Researcher: The target is a PRD domain-containing protein from Fusibacter.

Target sequence: MENSIYERLEILKNAGQITGKMESAIVAFAKKMESEYHLNFDEENGAMLVTHFATALSRIERGETVEKMDDFLLEQIAQTPSYKALSKYLEVVEAHMGWCIPEAEIGYIAAHFCTVIEKGGMK

Starting minibinder: SEIAERLIAILIRLLIRFLKQMAENGGKPSYSPEDFIPSIEAQIYLAIILLKRAIEKEEEEKKEEEQ

Computed backbone of the complex, before any changes:
Amino acid sequence: MENSIYERLEILKNAGQITGKMESAIVAFAKKMESEYHLNFDEENGAMLVTHFATALSRIERGETVEKMDDFLLEQIAQTPSYKALSKYLEVVEAHMGWCIPEAEIGYIAAHFCTVIEKGGMK
Amino acid sequence: SEIAERLIAILIRLLIRFLKQMAENGGKPSYSPEDFIPSIEAQIYLAIILLKRAIEKEEEEKKEEEQ
Repeated sequence: MENSIYERLEILKNAGQITGKMESAIVAFAKKMESEYHLNFDEENGAMLVTHFATALSRIERGETVEKMDDFLLEQIAQTPSYKALSKYLEVVEAHMGWCIPEAEIGYIAAHFCTVIEKGGMK
Repeated sequence: SEIAERLIAILIRLLIRFLKQMAENGGKPSYSPEDFIPSIEAQIYLAIILLKRAIEKEEEEKKEEEQ
């Protein structure tokens, strides 16, 4: 994981947008992805994922909700090979945070997760 | 195909939402906690990947019909 991604998380934490616990959860999620899919996160492939996660975890902790993703798009995402692996990654985050990620947030996390894996692994 | 048409409609809607949010933020994406712009971008990229797959499948079906 490149220093620019750690710097982005540090900026978000120093601005009060995430906690140290949230930062640890996001890093654990990203490092698991790098290990299993042989990725190296940088500003191009990692910035959107970590920023979305920061936004999502902060929103969940505040008790705020989001509109569900389009049902057809989610159905298509759920058919991608990488989607089946997502539950293991969500468990890492939930263990760090001590609460469950709402279903409406999972759809958006899945979009980021699948996009990084499908784009990075496809030629 | 029906899948490709539905994905194109979703892409148009997502692009309109993306442009509206950029216009509201002075022409720049926002990464604040209240902003969905990063999620909209991810949905656009994934929908493009899925659309490419739908087009490839349609081309394969045409080749089979010609044989």

Modeller: All structures and changes in binding here are computed from modelled interfaces, not measured.

Researcher: Is the binder variant I3V+L14M+E41Q enhancing, neutral or detrimental?

Modeller: Detrimental, by prediction. In the starting design, I3 rests against target F72, L14 grazes target L73, and E41 meets target M48. Valine may cover the aromatic ring less well, but the variant has no reliable placement to check.

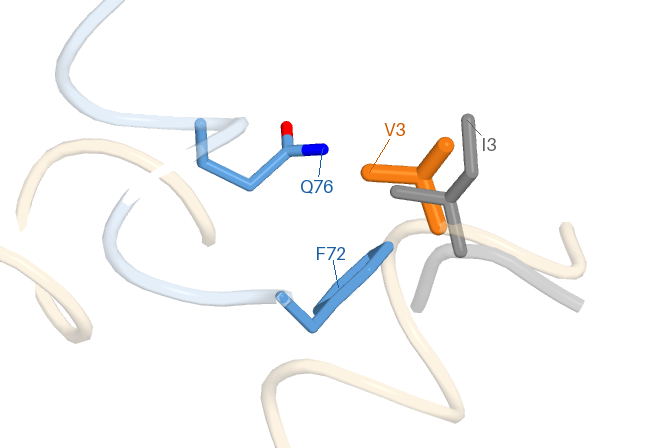
I3V is shown near target F72 and Q76, with the old side chain gray, the new one orange and target residues blue. Dashes in these pictures mark polar contacts in a single prediction; the description keeps to bonds found in a majority of the models.

Researcher: Does D35Y+P38Q weaken or strengthen binding?

Modeller: It weakens predicted binding. Loop residue D35 only brushes target T55, and P38, in the second helix, skims target M48 and H112. Losing proline could loosen the local backbone, though the new arrangement is uncertain.

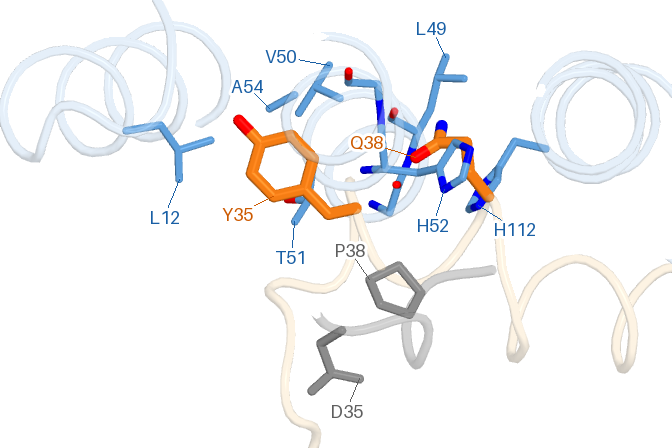
P38Q and D35Y are laid onto the earlier pose near target M48, H52 and H112.

Researcher: Is I3W+F36M+E41W+R53Y tolerated?

Modeller: No, predicted affinity is lost, with no dependable pose. Tyrosine cannot keep R53's salt bridge to target E118. The other mutations reshape the side chains meeting target F72, V66 and M48, so the cause stays open.

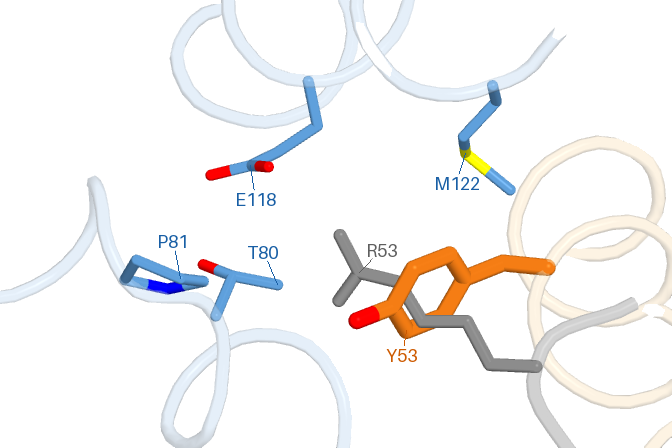
R53Y is shown near target T80, E118 and M122.

Researcher: How would you classify P38L+S39V+E41I?

Modeller: As detrimental in the model, which finds no clear binding mode. S39 hydrogen-bonds to target H52 and touches target Y108, and valine lacks its hydroxyl. All these replacements add hydrophobic surface near target M48 or H52, without apparent benefit.

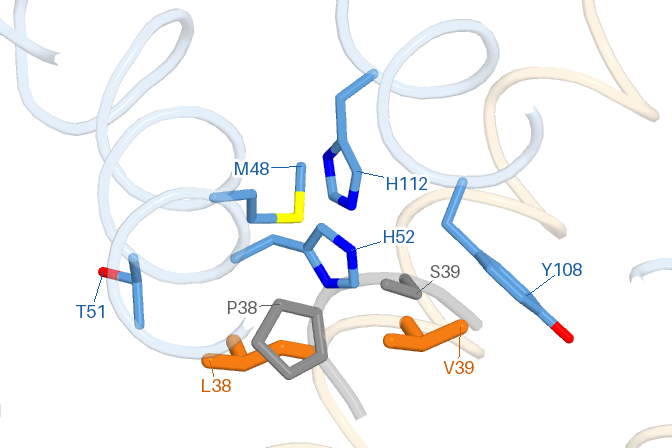
S39V and P38L are shown near target M48, H52 and Y108.

Researcher: Is binding weaker or stronger with P38I+A42R?

Modeller: Weaker, as computed. A42 nestles against target A111 and H112, its backbone hydrogen-bonded to target T115. Arginine may be too large there, but P38 changes too and the pose is unresolved.

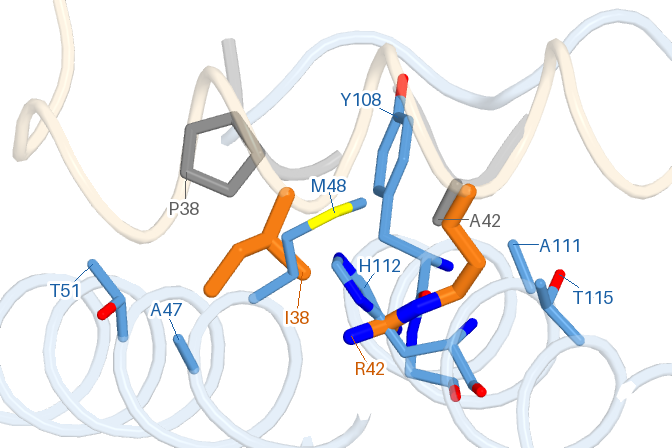
A42R and P38I are laid onto the earlier pose near target A111, H112 and T115.

Researcher: Does affinity survive I3F+A42K?

Modeller: No, it is predicted to fall. Lysine puts another long, charged chain in alanine's close-fitting site, while phenylalanine adds bulk beside target F72. Crowding at position 42 is plausible, though there is no trustworthy pose to confirm it.

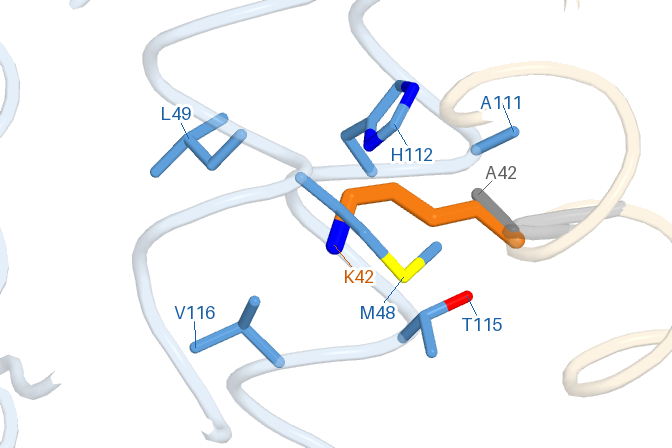
A42K is laid onto the earlier pose near target A111, H112 and T115.

Researcher: What effect does I10T+I16R have?

Modeller: An enhancing one, by prediction, making this the best design so far. In the first helix, I10 lies against target D70, F72 and L73, whereas the smaller threonine keeps only L73. Position 16 has no lasting contact either way.

The binder shifts: its R17 gains a salt bridge to target E67, and its P38 meets target R59 and V66. Meanwhile S39 gives up its bond to target H52 and most of its contact with Y108, and A42 leaves target A111. The gain may come from this repositioning, with neither mutation singled out.

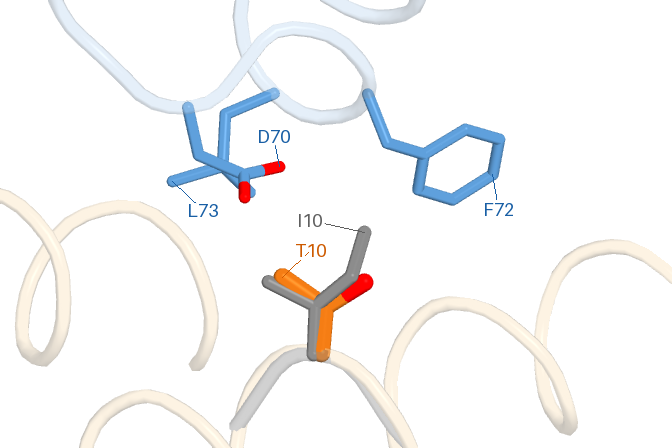
I10T is shown near target D70, F72 and L73, with the old binder laid onto the new pose.

Researcher: Does adding I49V+K52R+E59R+K63R weaken or strengthen binding?

Modeller: It strengthens predicted binding, and all four are carried forward. These second-helix positions make no persistent target contact before or after, so the contacts don't explain the gain.

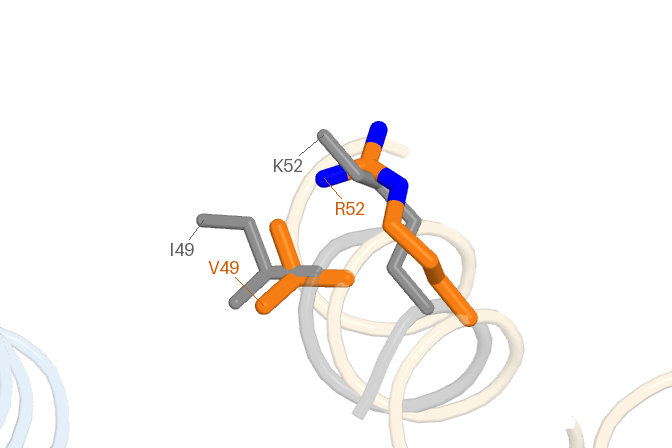
I49V and K52R are shown, with no target residue close enough to draw.

Researcher: Is I3T+S39L tolerated?

Modeller: No, predicted affinity drops sharply. In the best design so far, I3 lightly touches target F72 and Q76, and S39 grazes target Y108. Threonine makes one site more polar and leucine enlarges the other, but without a credible pose their effects can't be separated.

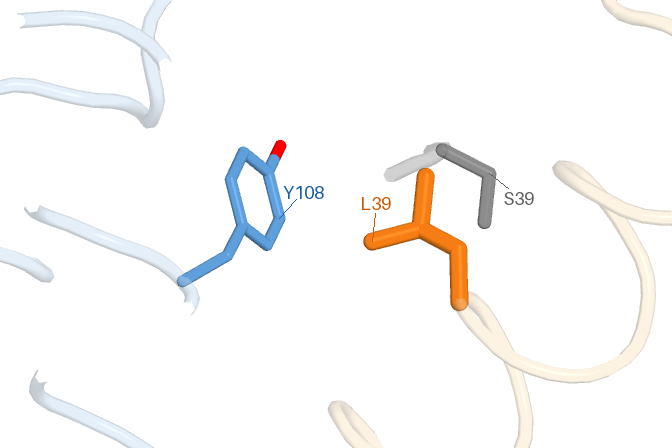
S39L is laid onto the earlier pose near target Y108.

Researcher: Where does A4I+Y31R+S39L fall?

Modeller: It is predicted to enhance binding and becomes the best design so far. Leucine reaches target V66 and Y108, hydrophobic partners that suit it, while positions 4 and 31 stay out of steady contact. Binder Y45 gains target M48, although F36 leaves target M48 and T51, and P38 leaves target H52.

S39L also appears in the previous variant, so its context matters. Either I3T is harmful there, or A4I and Y31R help here.

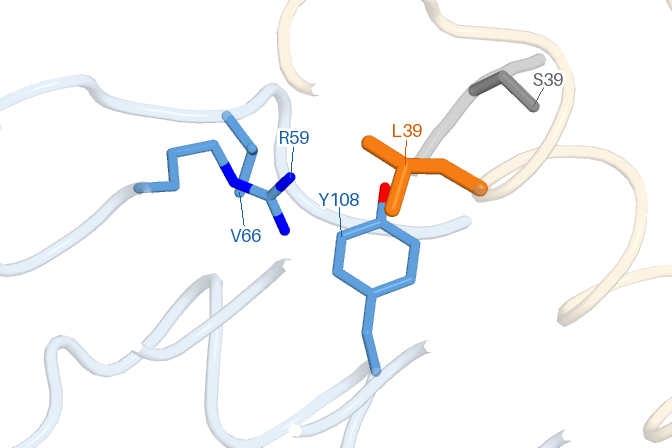
S39L is shown near target R59, V66 and Y108.

Researcher: Does I3F+P33W+Q43I weaken or strengthen the interaction?

Modeller: It greatly weakens it in the model. Q43 fits against target M69, L73 and Y108 and hydrogen-bonds to the backbone of target D70. Isoleucine cannot make that bond and only skims M69, L73 and A111. Tryptophan loses P33's contact with target T55, while F3 retains target F72 and Q76.

The binder moves, and despite new contacts from its T10 and R17, L39 loses target V66 and Y45 loses target M48. Removing glutamine's anchor is a plausible contributor.

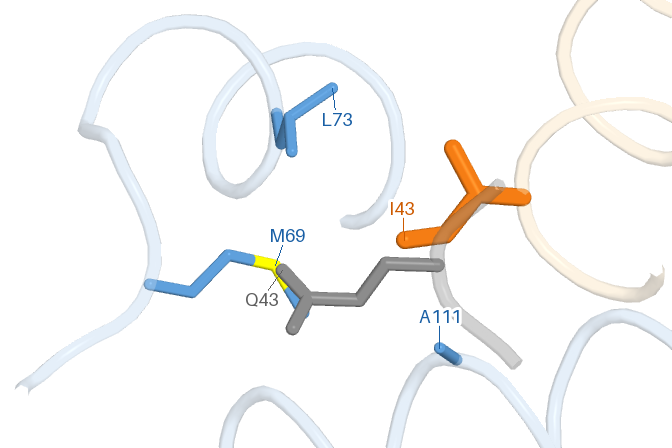
Q43I is shown near target M69, L73 and A111, with the old binder laid onto the new pose.

Researcher: Can the binder take I3T+R6L+L7Y+R17H without losing affinity?

Modeller: No, the predicted loss is large and the placement uncertain. I3, R6 and L7 gather around target F72, and all change at once. Histidine, shorter and mostly uncharged, is also unlikely to preserve R17's salt bridge to target E67.

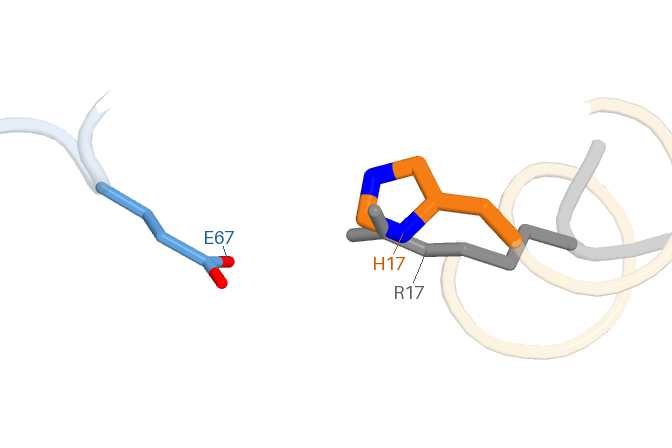
R17H is laid onto the earlier pose near target E67.

Researcher: Is R6L+L7M+E34D+L50M enhancing, neutral or detrimental?

Modeller: Strongly detrimental, as computed, with no settled pose. R6 and L7 sit against target F72 and L50 against target Q76, so hydrophobic replacements alone don't seem to guarantee a fit. Aspartate also retains E34's negative charge, which lies near target E64.

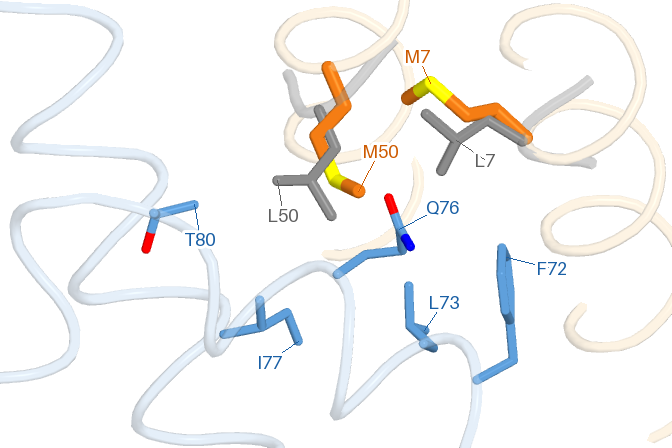
L50M and L7M are shown near target F72, L73 and Q76.

Researcher: Which way does R13H+F36H+A47Y+L50F move binding?

Modeller: Toward much weaker predicted binding. Histidine probably forfeits R13's salt bridge to target D70, while F36 has no regular contact to lose. Aromatic rings replacing A47, beside target L73, and L50, against target Q76, might crowd the interface, but the geometry is unresolved.

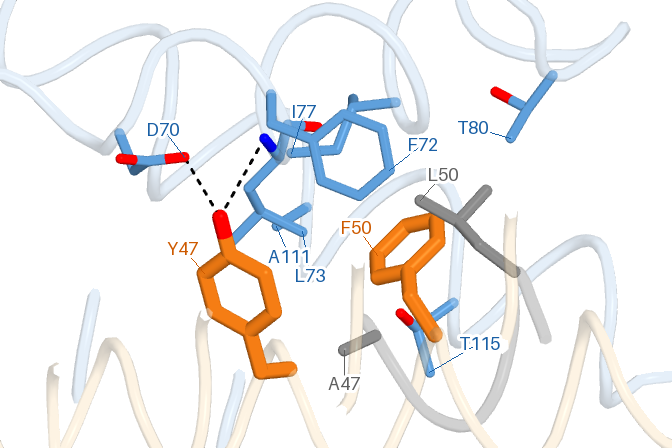
L50F and A47Y are shown near target L73, I77 and T80.

Researcher: Is A47L+V49R+R52D+R53M tolerated?

Modeller: No, modelled affinity falls steeply, leaving no convincing pose. Methionine removes R53's charge pairing with target E118. Arginine replaces compact V49, which now touches target T115 and E118, and leucine adds bulk near target L73. The charge also reverses at position 52, away from steady contact, and any of these could contribute.

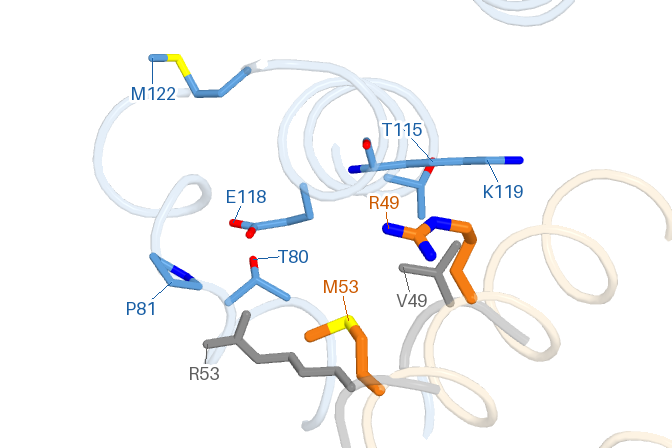
V49R and R53M are shown near target T115, E118 and K119.

Researcher: How do you classify F36Y+L46W+L50H?

Modeller: As strongly detrimental in the prediction. L46 tucks among target L73, I77 and A111, a hydrophobic site that tryptophan may overfill. Histidine puts a polar ring by target Q76, while position 36 starts without a steady partner. The variant's pose is too uncertain to apportion blame.

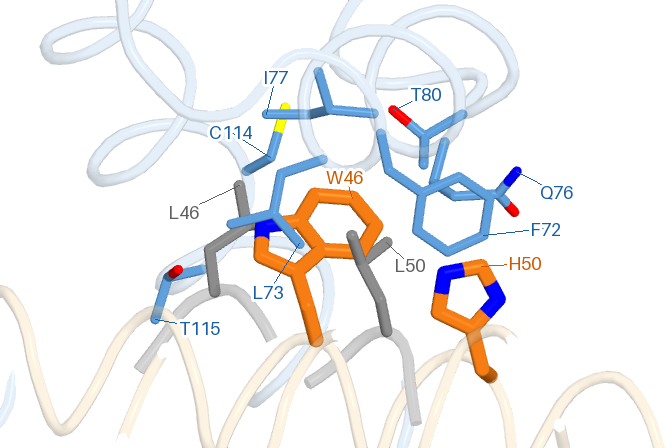
L46W and L50H are laid onto the earlier pose near target L73, Q76 and I77.

Researcher: Does F36N weaken or strengthen binding?

Modeller: It strengthens predicted binding and is kept. As a lone mutation it earns the credit, yet neither side chain consistently touches the target, so the contacts offer no explanation. Asparagine might suit this early position in the second helix better than an unpartnered hydrophobic ring.

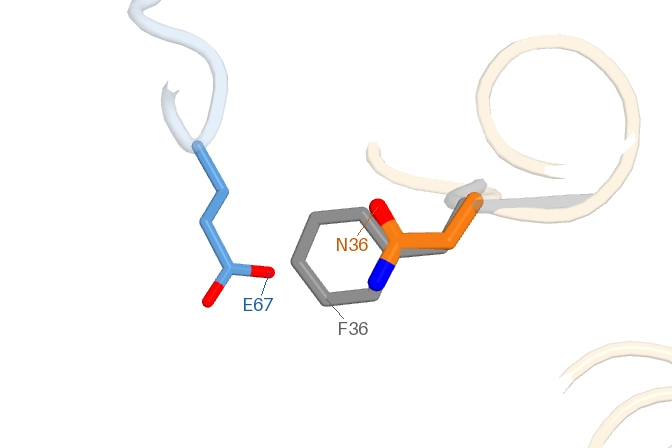
F36N is shown near target E67.

Researcher: Which design is best overall?

Modeller: The one carrying A4I+I10T+I16R+Y31R+F36N+S39L+I49V+K52R+E59R+K63R. It is predicted to bind far better than the start, with a confidently modelled interface.

Final sequence: SEIIERLIATLIRLLRRFLKQMAENGGKPSRSPEDNIPLIEAQIYLAIVLLRRAIEKEREEKREEEQ

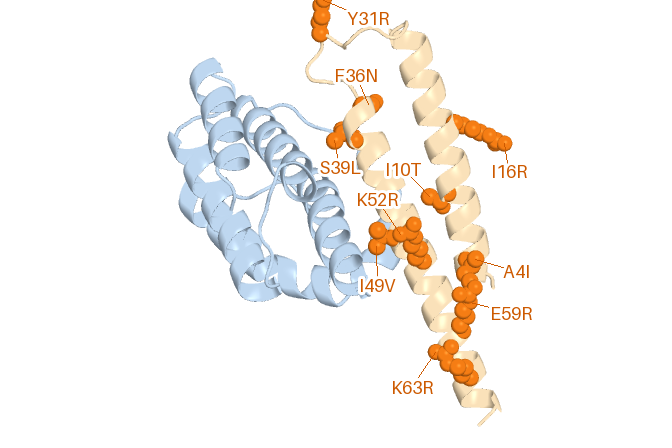
The final complex shows the target in pale blue and the binder in pale orange, with side chains that differ from the start as orange spheres.

Researcher: What does this target want from a binder?

Modeller: The predictions favor a first helix that surrounds target F72 with I3, R6 and L7, and sets a small T10 against target L73. Arginines at binder positions 13 and 17 pair with target D70 and E67.

On the second helix, they favor leucine at 39 against target V66 and Y108, alanine at 42 beside target H112, and glutamine at 43 bonding to the backbone of target D70. Binder Y45 covers target M48, while L46, A47 and L50 supply modest-sized hydrophobic groups along target L73, Q76, I77 and A111. V49 meets target T115 and E118, and R53 ends up against target T80. Asparagine is preferred to phenylalanine at 36.

They argue against long charged residues at 42, extra bulk at 46 and 47, replacing L50 or Q43, and removing the arginines that face acidic target residues. Those warnings come from combined mutations, so each remains an inference.